Side-chain chemistry of a minibinder against a YCII-related domain-containing protein

The site on this YCII-related domain-containing protein posed a mixed chemical problem. Aromatic and aliphatic side chains lay beside glycine-bearing strands and several acidic residues, so a binder had to cover nonpolar surface while accommodating polar groups that would otherwise face water.

Target sequence: MKYMLIMRATDEAVEAYKNVPFEQVIEAMGKYNELMTKAGVLVAGEGLSDAEEGFVVDFSAETPLVTDGPYGETKELFNGFWILEVSTREEAAEWAKRAPLGAGSFLEVRRVTGVEDFPADNEWVQKEQEMRGEQAQRAQQ

Starting binder, 64 residues: MSEKAFKALIRMSMHFGGTPEFKELFREVKRIQDENAGKSEEEVDRMLFDAMRRALEYMERLYQ

Predicted structure:
Amino acid sequence: MKYMLIMRATDEAVEAYKNVPFEQVIEAMGKYNELMTKAGVLVAGEGLSDAEEGFVVDFSAETPLVTDGPYGETKELFNGFWILEVSTREEAAEWAKRAPLGAGSFLEVRRVTGVEDFPADNEWVQKEQEMRGEQAQRAQQ
Amino acid sequence: MSEKAFKALIRMSMHFGGTPEFKELFREVKRIQDENAGKSEEEVDRMLFDAMRRALEYMERLYQ
């Protein structure tokens, strides 16, 4: 199962990081990524630009509207994410808790949907296949 | 190190952290900081961003 770990930081986290040697922060981040890679669970990791550099596309009207800046009010320092491949929700939680983040930082953890959310025995899919009347299949009448 | 340079390294670490190429970049960043401690923050930043840019261009080709 895949889980996305979404990193968000507040102004409190930014201030806290100013009191920690840069080497410690960068080294901790590198070690965290290395540990996940060696364990075979790291699918992806990306840092994102500041939210102020982004934009939102709004589909409420007939023509989509582009508005510069973040969706709503946001104050983030380390906007980024990881995607992990793990066996259980509990495993994802254990990895998330090990992230080298301090007070004022948050990880929002969401499961990426997959084939397990779409049962193979979906009645509508099976019924459509039977009702197609495919000449090779004489599923019934 | 400026806040801008720090943010850039953190962002790179989320993608390339744990790679040998990022470990090499991290060593170079430390060397630049140590060897240029007496210089202005702006001058050091220029050196750091040059190093990060070269490393990023290389790693992107390597890991596409």
């Amino acid at each position: 199962m895949k889980y996305m770990l979404i990193m968000r930081a507040t102004d409190e986290a930014v201030e806290a990081y100013k009191n920690v040697p840069f080497e410690q922060v960068i080294e901790a981040m590198g070690k965290y990524n290395e540990l996940m890679t060696k364990a075979g669970v790291l699918v992806a990791g990306e840092g994102l630009s500041d939210a102020e550099e982004g934009f939102v596309v709004d589909f409420s009207a007939e023509t989509p509207l582009v508005t510069d800046g973040p969706y709503g009010e946001t104050k983030e320092l380390f906007n980024g994410f990881w995607i992990l491949e793990v066996s259980t929700r509990e495993e994802a939680a254990e990895w998330a808790k090990r992230a080298p983040l301090g007070a004022g930082s948050f990880l929002e953890v969401r499961r990426v949907t997959g084939v397990e959310d779409f049962p193979a025995d979906n009645e509508w899919v099976q019924k459509e296949q039977e009702m197609r009347g495919e000449q090779a299949q004489r599923a019934q009448q | 190190m400026s806040e801008k340079a720090f943010k850039a390294l953190i962002r790179m670490s989320m993608h390339f952290g744990g790679t040998p190429e990022f470990k090499e970049l991290f060593r170079e960043v430390k060397r630049i900081q140590d060897e240029n401690a007496g210089k202005s923050e702006e001058e050091v930043d220029r050196m750091l961003f040059d190093a990060m840019r070269r490393a990023l261009e290389y790693m992107e080709r390597l890991y596409q």

All structures and binding outcomes here were computed, with no measured affinities behind them. In each round a script mutated the baseline, meaning the best binder up to that point.

Round 1. Mutating methionine 14 to phenylalanine and histidine 15 to arginine yielded a binder predicted to grip the target far more firmly than the starting design. On the binder's first helix, Phe14 kept methionine's contacts with target Met7, Met29, Trp82 and the strand surface around Gly47 and Gly80, and also reached Phe78. Arg15 traded histidine's hydrogen bonds to target Gly45 and Glu46 for a salt bridge with Glu46. Fuller packing and charge pairing could each have helped. This became the baseline.

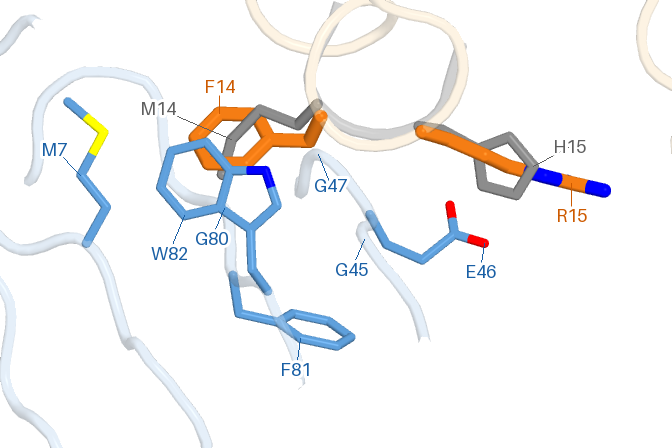
Methionine 14 to phenylalanine and histidine 15 to arginine, with old side chains gray, new ones orange, and target residues including Met7, Glu46 and Trp82 blue. In every panel, a dashed line is a polar contact in that particular model; the text goes by what most predictions agree on, which may be fewer bonds.

Round 2. Note on phenylalanine 22 to methionine and phenylalanine 26 to valine: predicted binding went up. On the second helix, Met22 only grazed target Ile26, where the ring had rested. Val26 retained target Glu23 and Ile26 and added the target's Phe22. The first helix's contacts also shifted, suggesting that less bulk let the binder settle differently. Both mutations were carried forward.

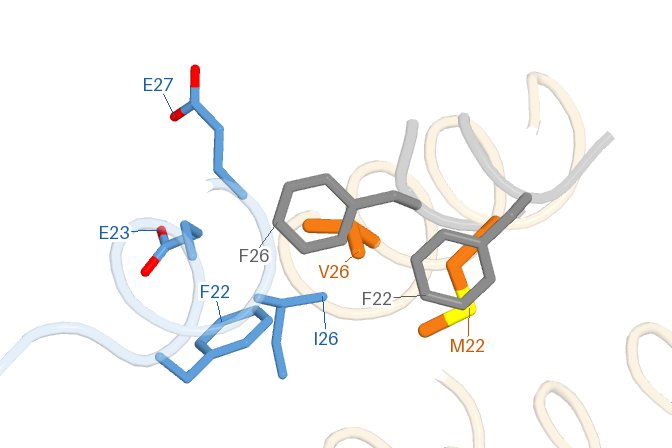
Phenylalanine 26 to valine and phenylalanine 22 to methionine, beside target Phe22, Glu23 and Ile26.

Round 3. What phenylalanine 14 to arginine and lysine 23 to glutamate produced was much weaker predicted binding. The complex could not be modelled reliably. Presumably arginine suited the ring's largely nonpolar pocket poorly, while glutamate put a like charge where lysine had paired with target Glu34. The baseline stood.

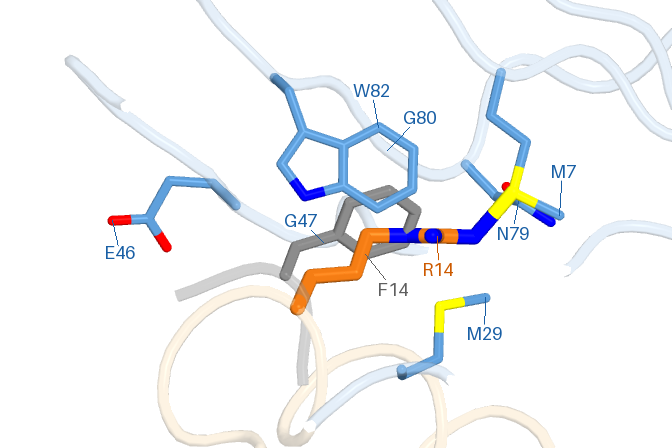
Phenylalanine 14 to arginine, with target Met7, Met29 and Trp82.

Round 4. When it came to glycine 17 to threonine and valine 29 to glycine, computed binding got much worse. No trustworthy arrangement emerged. In the baseline, which was retained, the loop residue Gly17 hydrogen-bonded through its backbone to target Asn33, and Val29 touched target Phe22. Threonine may have strained the loop, and glycine may have loosened the second helix.

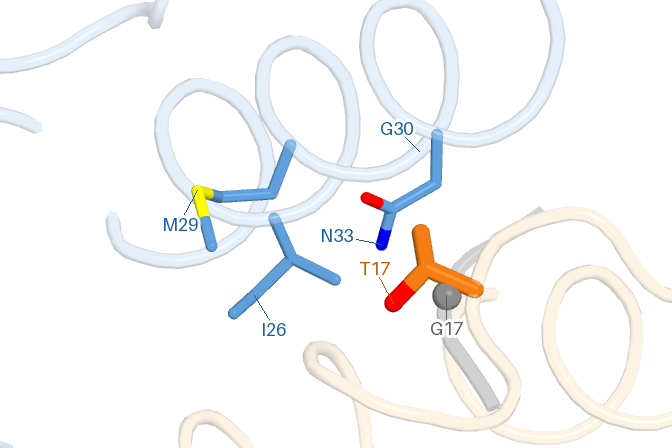
Glycine 17 to threonine, near target Met29, Gly30 and Asn33.

Round 5. Phenylalanine 14 to arginine with glutamine 33 to methionine yielded a binder expected to hold far less firmly. Arg14 occupied the pocket but lost target Gly80 and Phe81, and binder Arg11 lost its backbone hydrogen bond to target Gly47. Met33 leaned more closely on target Phe22 than glutamine had, but burying a charge at position 14 probably outweighed that. Neither mutation was kept.

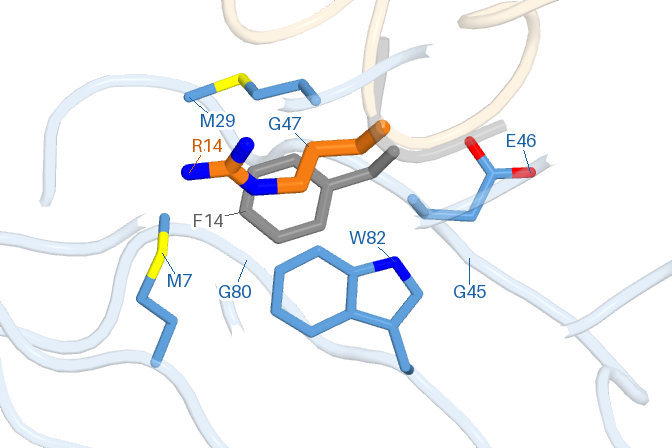
Phenylalanine 14 to arginine, among target Met7, Glu46, Gly47 and Trp82.

Round 6. Note on lysine 7 to histidine and glycine 18 to serine: predicted binding went down. His7 lay against target Leu77 and Phe78 without lysine's salt bridge to Asp50. Ser18 met target Asn33 and Glu34, where glycine had made little contact, but binder Gly17 lost its hydrogen bond. Either lost polar interaction could have mattered, and the baseline stayed.

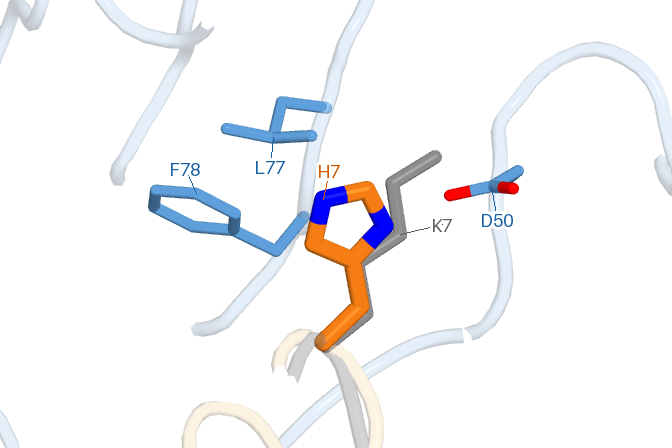
Lysine 7 to histidine, beside target Asp50, Leu77 and Phe78.

Round 7. Phenylalanine 6 to tryptophan and arginine 15 to asparagine produced much weaker modelled binding. Phe6 had nestled among target Tyr17, Phe22, Val25 and Phe78, whereas Trp6 kept only Tyr17, perhaps because it was too large. Asn15 replaced the salt bridge to target Glu46 with a hydrogen bond. The pair was dropped.

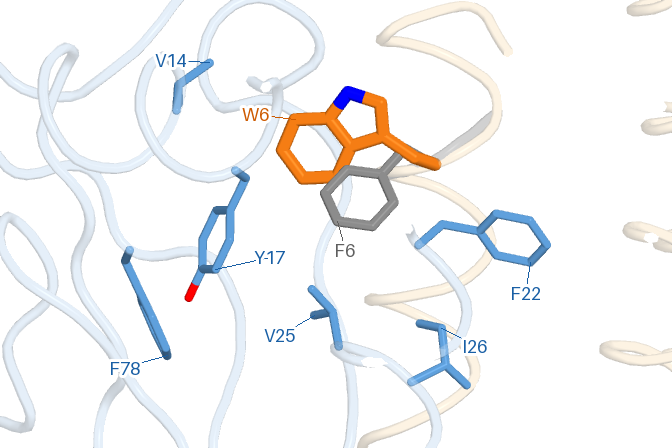
Phenylalanine 6 to tryptophan, with target Tyr17, Phe22, Val25 and Phe78.

Round 8. As for phenylalanine 6 to leucine and lysine 7 to asparagine, predicted binding stayed about where it was. Leu6 touched only target Phe22, and Asn7 kept target Phe78 but gave up the Asp50 salt bridge. Small shifts around binder Ile10 and Phe14 did not clearly explain why these losses were tolerated. The baseline was unchanged.

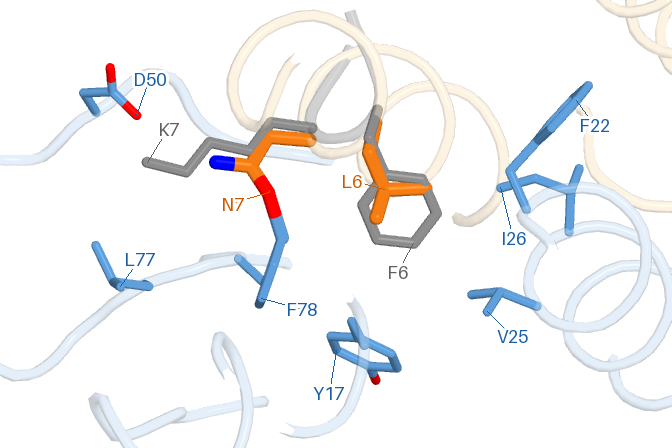
Phenylalanine 6 to leucine and lysine 7 to asparagine, near target Phe22, Asp50 and Phe78.

Round 9. Phenylalanine 14 to serine with phenylalanine 16 to histidine yielded a binder predicted to grip far less firmly. Its placement on the target was uncertain. Serine would probably leave the Phe14 pocket mostly empty. Phe16 had made no consistent target contact, so any effect there may have been on the binder's fold. Both were discarded.

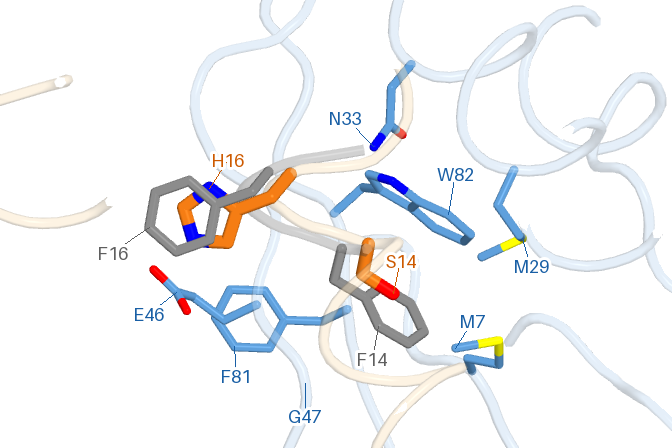
Phenylalanine 14 to serine and phenylalanine 16 to histidine, with target Met7, Asn33 and Trp82.

Round 10. Note on methionine 22 to phenylalanine and aspartate 34 to glutamate: computed binding went down. The restored ring pressed on target Ile26, while binder Ser13 lost target Met29 and binder Val26 lost target Glu23. Position 34 had no lasting target contact in either form. The ring may have nudged its neighbours away, and the baseline remained.

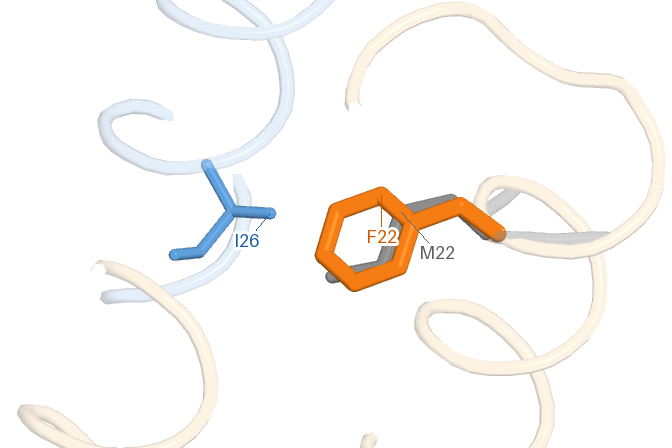
Methionine 22 to phenylalanine, beside target Ile26.

Round 11. What isoleucine 10 to tyrosine and valine 29 to leucine produced was tighter predicted binding. From the first helix, Ile10 had reached target Ile26 and Phe78. Tyr10 kept these, extended to Met7, Val25 and Met29, and hydrogen-bonded to target Tyr17. Leu29, like valine, rested on target Phe22. The contacts pointed toward tyrosine filling spare room, though its effect was not isolated. This became the baseline.

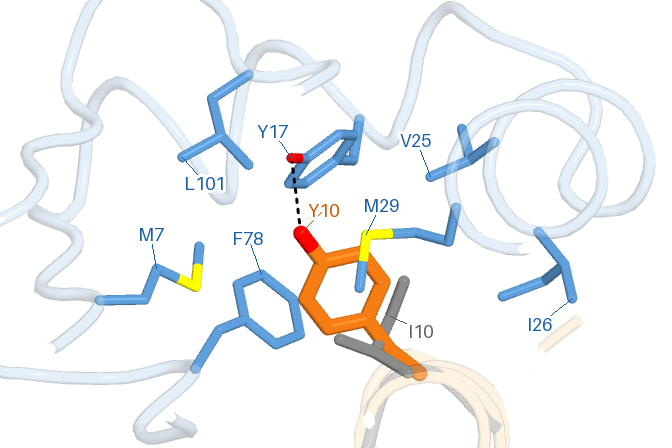
Isoleucine 10 to tyrosine, among target Met7, Tyr17, Val25, Met29 and Phe78.

Round 12. When it came to phenylalanine 6 to leucine and glycine 17 to tyrosine, modelled binding got much worse. Leu6 left the ring's cluster, merely brushing target Lys18 and Phe22. Tyr17 of the binder lay across target Ile26, Met29 and Asn33 but lacked glycine's backbone hydrogen bond, and binder Tyr10 lost its own hydrogen bond. Leucine had been tolerated in round 8, in a different setting, so the loop mutation seemed the likelier cause. Neither was kept.

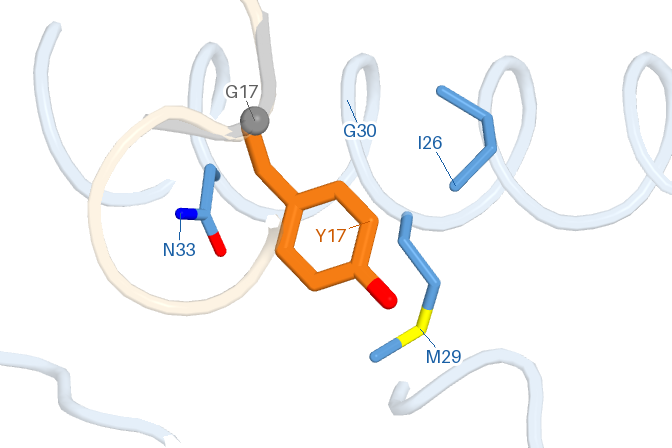
Glycine 17 to tyrosine, against target Ile26, Met29 and Asn33.

Round 13. Lysine 23 to glutamine with lysine 30 to arginine yielded a binder expected to grip about as firmly as the baseline. Gln23 gave up the salt bridge to target Glu34, while Arg30 preserved the one to target Glu23. The Glu34 pairing therefore looked dispensable. The baseline stood.

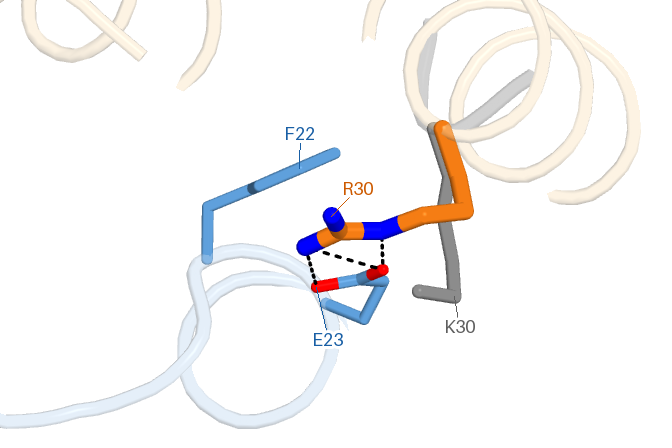
Lysine 30 to arginine, beside target Phe22 and Glu23.

Round 14. Note on tyrosine 10 to phenylalanine and methionine 22 to phenylalanine: predicted binding stayed roughly put. Phe10 lost target Tyr17 and its hydrogen bond but kept tyrosine's other partners, suggesting that the ring mattered more than the hydroxyl. Binder Phe22 again met target Ile26, this time without a net penalty, so any cost of that ring seemed to depend on context. The variant was not adopted.

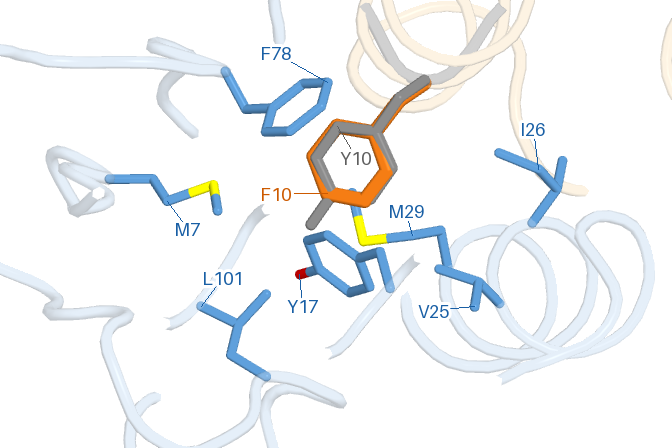
Tyrosine 10 to phenylalanine, with target Met7, Tyr17 and Phe78.

Round 15. Arginine 11 to valine and valine 26 to tyrosine produced much weaker computed binding. Arg11 had hydrogen-bonded to the backbone of target Gly47 and Leu48 and paired with Asp50, whereas Val11 simply touched Gly47. Tyr26 exchanged target Ile26 for Phe22, which binder Leu29 and Lys30 no longer reached. Lost polar anchoring and crowding were both plausible causes. The baseline stayed.

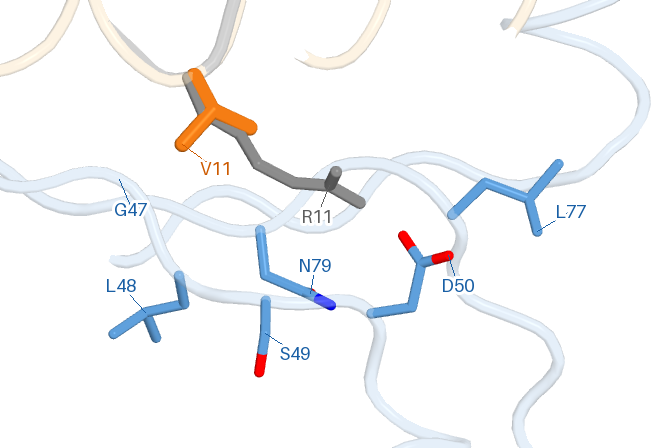
Arginine 11 to valine, near target Gly47, Leu48, Ser49 and Asp50.

Round 16. As for tyrosine 10 to valine and phenylalanine 14 to tryptophan, predicted binding got much worse. Val10 reached only target Ile26 and Phe78. Trp14 retained phenylalanine's partners and added target Phe78, but binder Lys7, Arg11 and Lys30 lost some packing. One site may have been underfilled and the other overfilled. The pair was dropped.

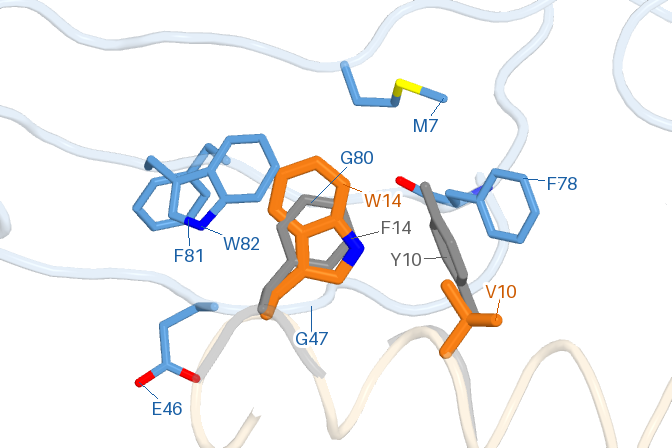
Phenylalanine 14 to tryptophan and tyrosine 10 to valine, with target Met7, Phe78 and Trp82.

Round 17. Tyrosine 10 to histidine with phenylalanine 14 to valine yielded a binder modelled to hold less firmly. His10 kept only target Ile26 and Met29, while Val14 gained target Gly45 but fell short of Gly80 and Phe81. Both smaller side chains probably left space unfilled, although valine's nonpolar character may have limited the damage. The baseline remained.

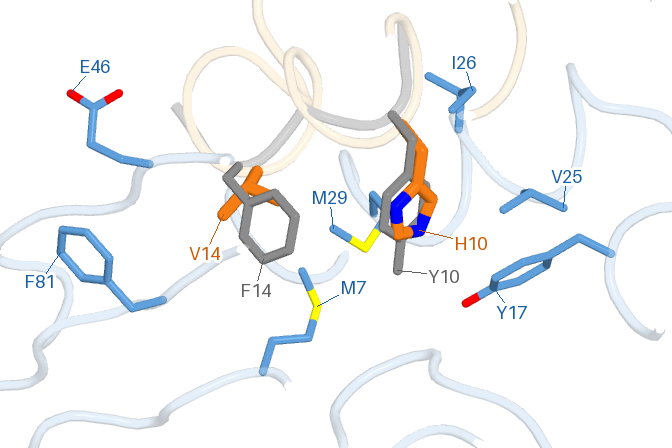
Phenylalanine 14 to valine and tyrosine 10 to histidine, among target Met7, Ile26, Met29 and Phe81.

Round 18. Note on arginine 15 to methionine and glutamine 33 to glutamate: predicted binding went down sharply. Met15 only skimmed target Glu46, with no salt bridge, and position 33 stayed in marginal contact with target Phe22. As in round 7, losing the charge pair was a likely cause, though both mutations also made the binder more negative near an acidic site. Neither was kept.

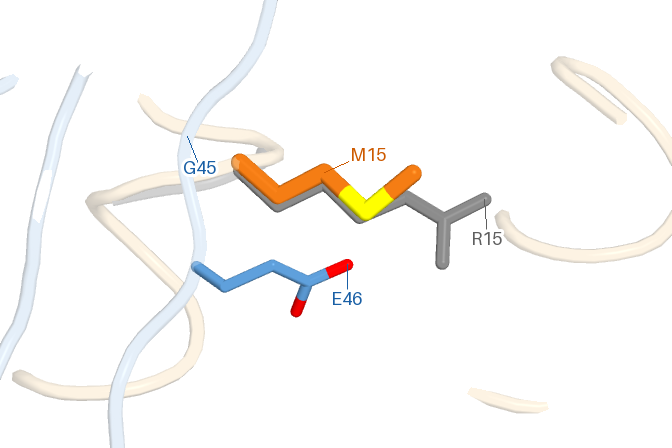
Arginine 15 to methionine, beside target Gly45 and Glu46.

The best design overall came from round 11 and was predicted to bind far better than the start, with a confidently modelled interface. It differed from the start in carrying Tyr10, Phe14, Arg15, Met22, Val26 and Leu29.

Final sequence: MSEKAFKALYRMSFRFGGTPEMKELVRELKRIQDENAGKSEEEVDRMLFDAMRRALEYMERLYQ

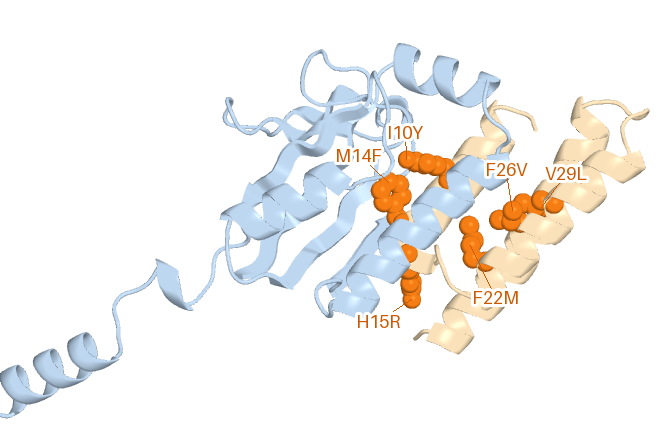
The final complex, with the target pale blue, the binder pale orange, and side chains that differ from the start as orange spheres.

Because mutations came in pairs, preferences at single positions remained inferences. The predictions favored an interface carried by the binder's first helix. That meant phenylalanine at 14 against target Met7, Met29 and Trp82, and tyrosine or phenylalanine at 10 against target Val25, Ile26 and Phe78. Beside these rings they favored arginine at 15 for target Glu46, and arginine at 11 for target Asp50 and the nearby backbone. Glycines at binder positions 17 and 18 suited the loop, and moderately sized nonpolar residues at 22, 26 and 29 suited the surface around target Phe22 and Ile26. Binder positions 6, 7, 23 and 30 allowed some substitution. The predictions disfavored designs with a charged, small or oversized residue at 14, a smaller one at 10, tryptophan at 6, an aromatic ring at 26, a side chain at 17, or a neutral replacement for either arginine.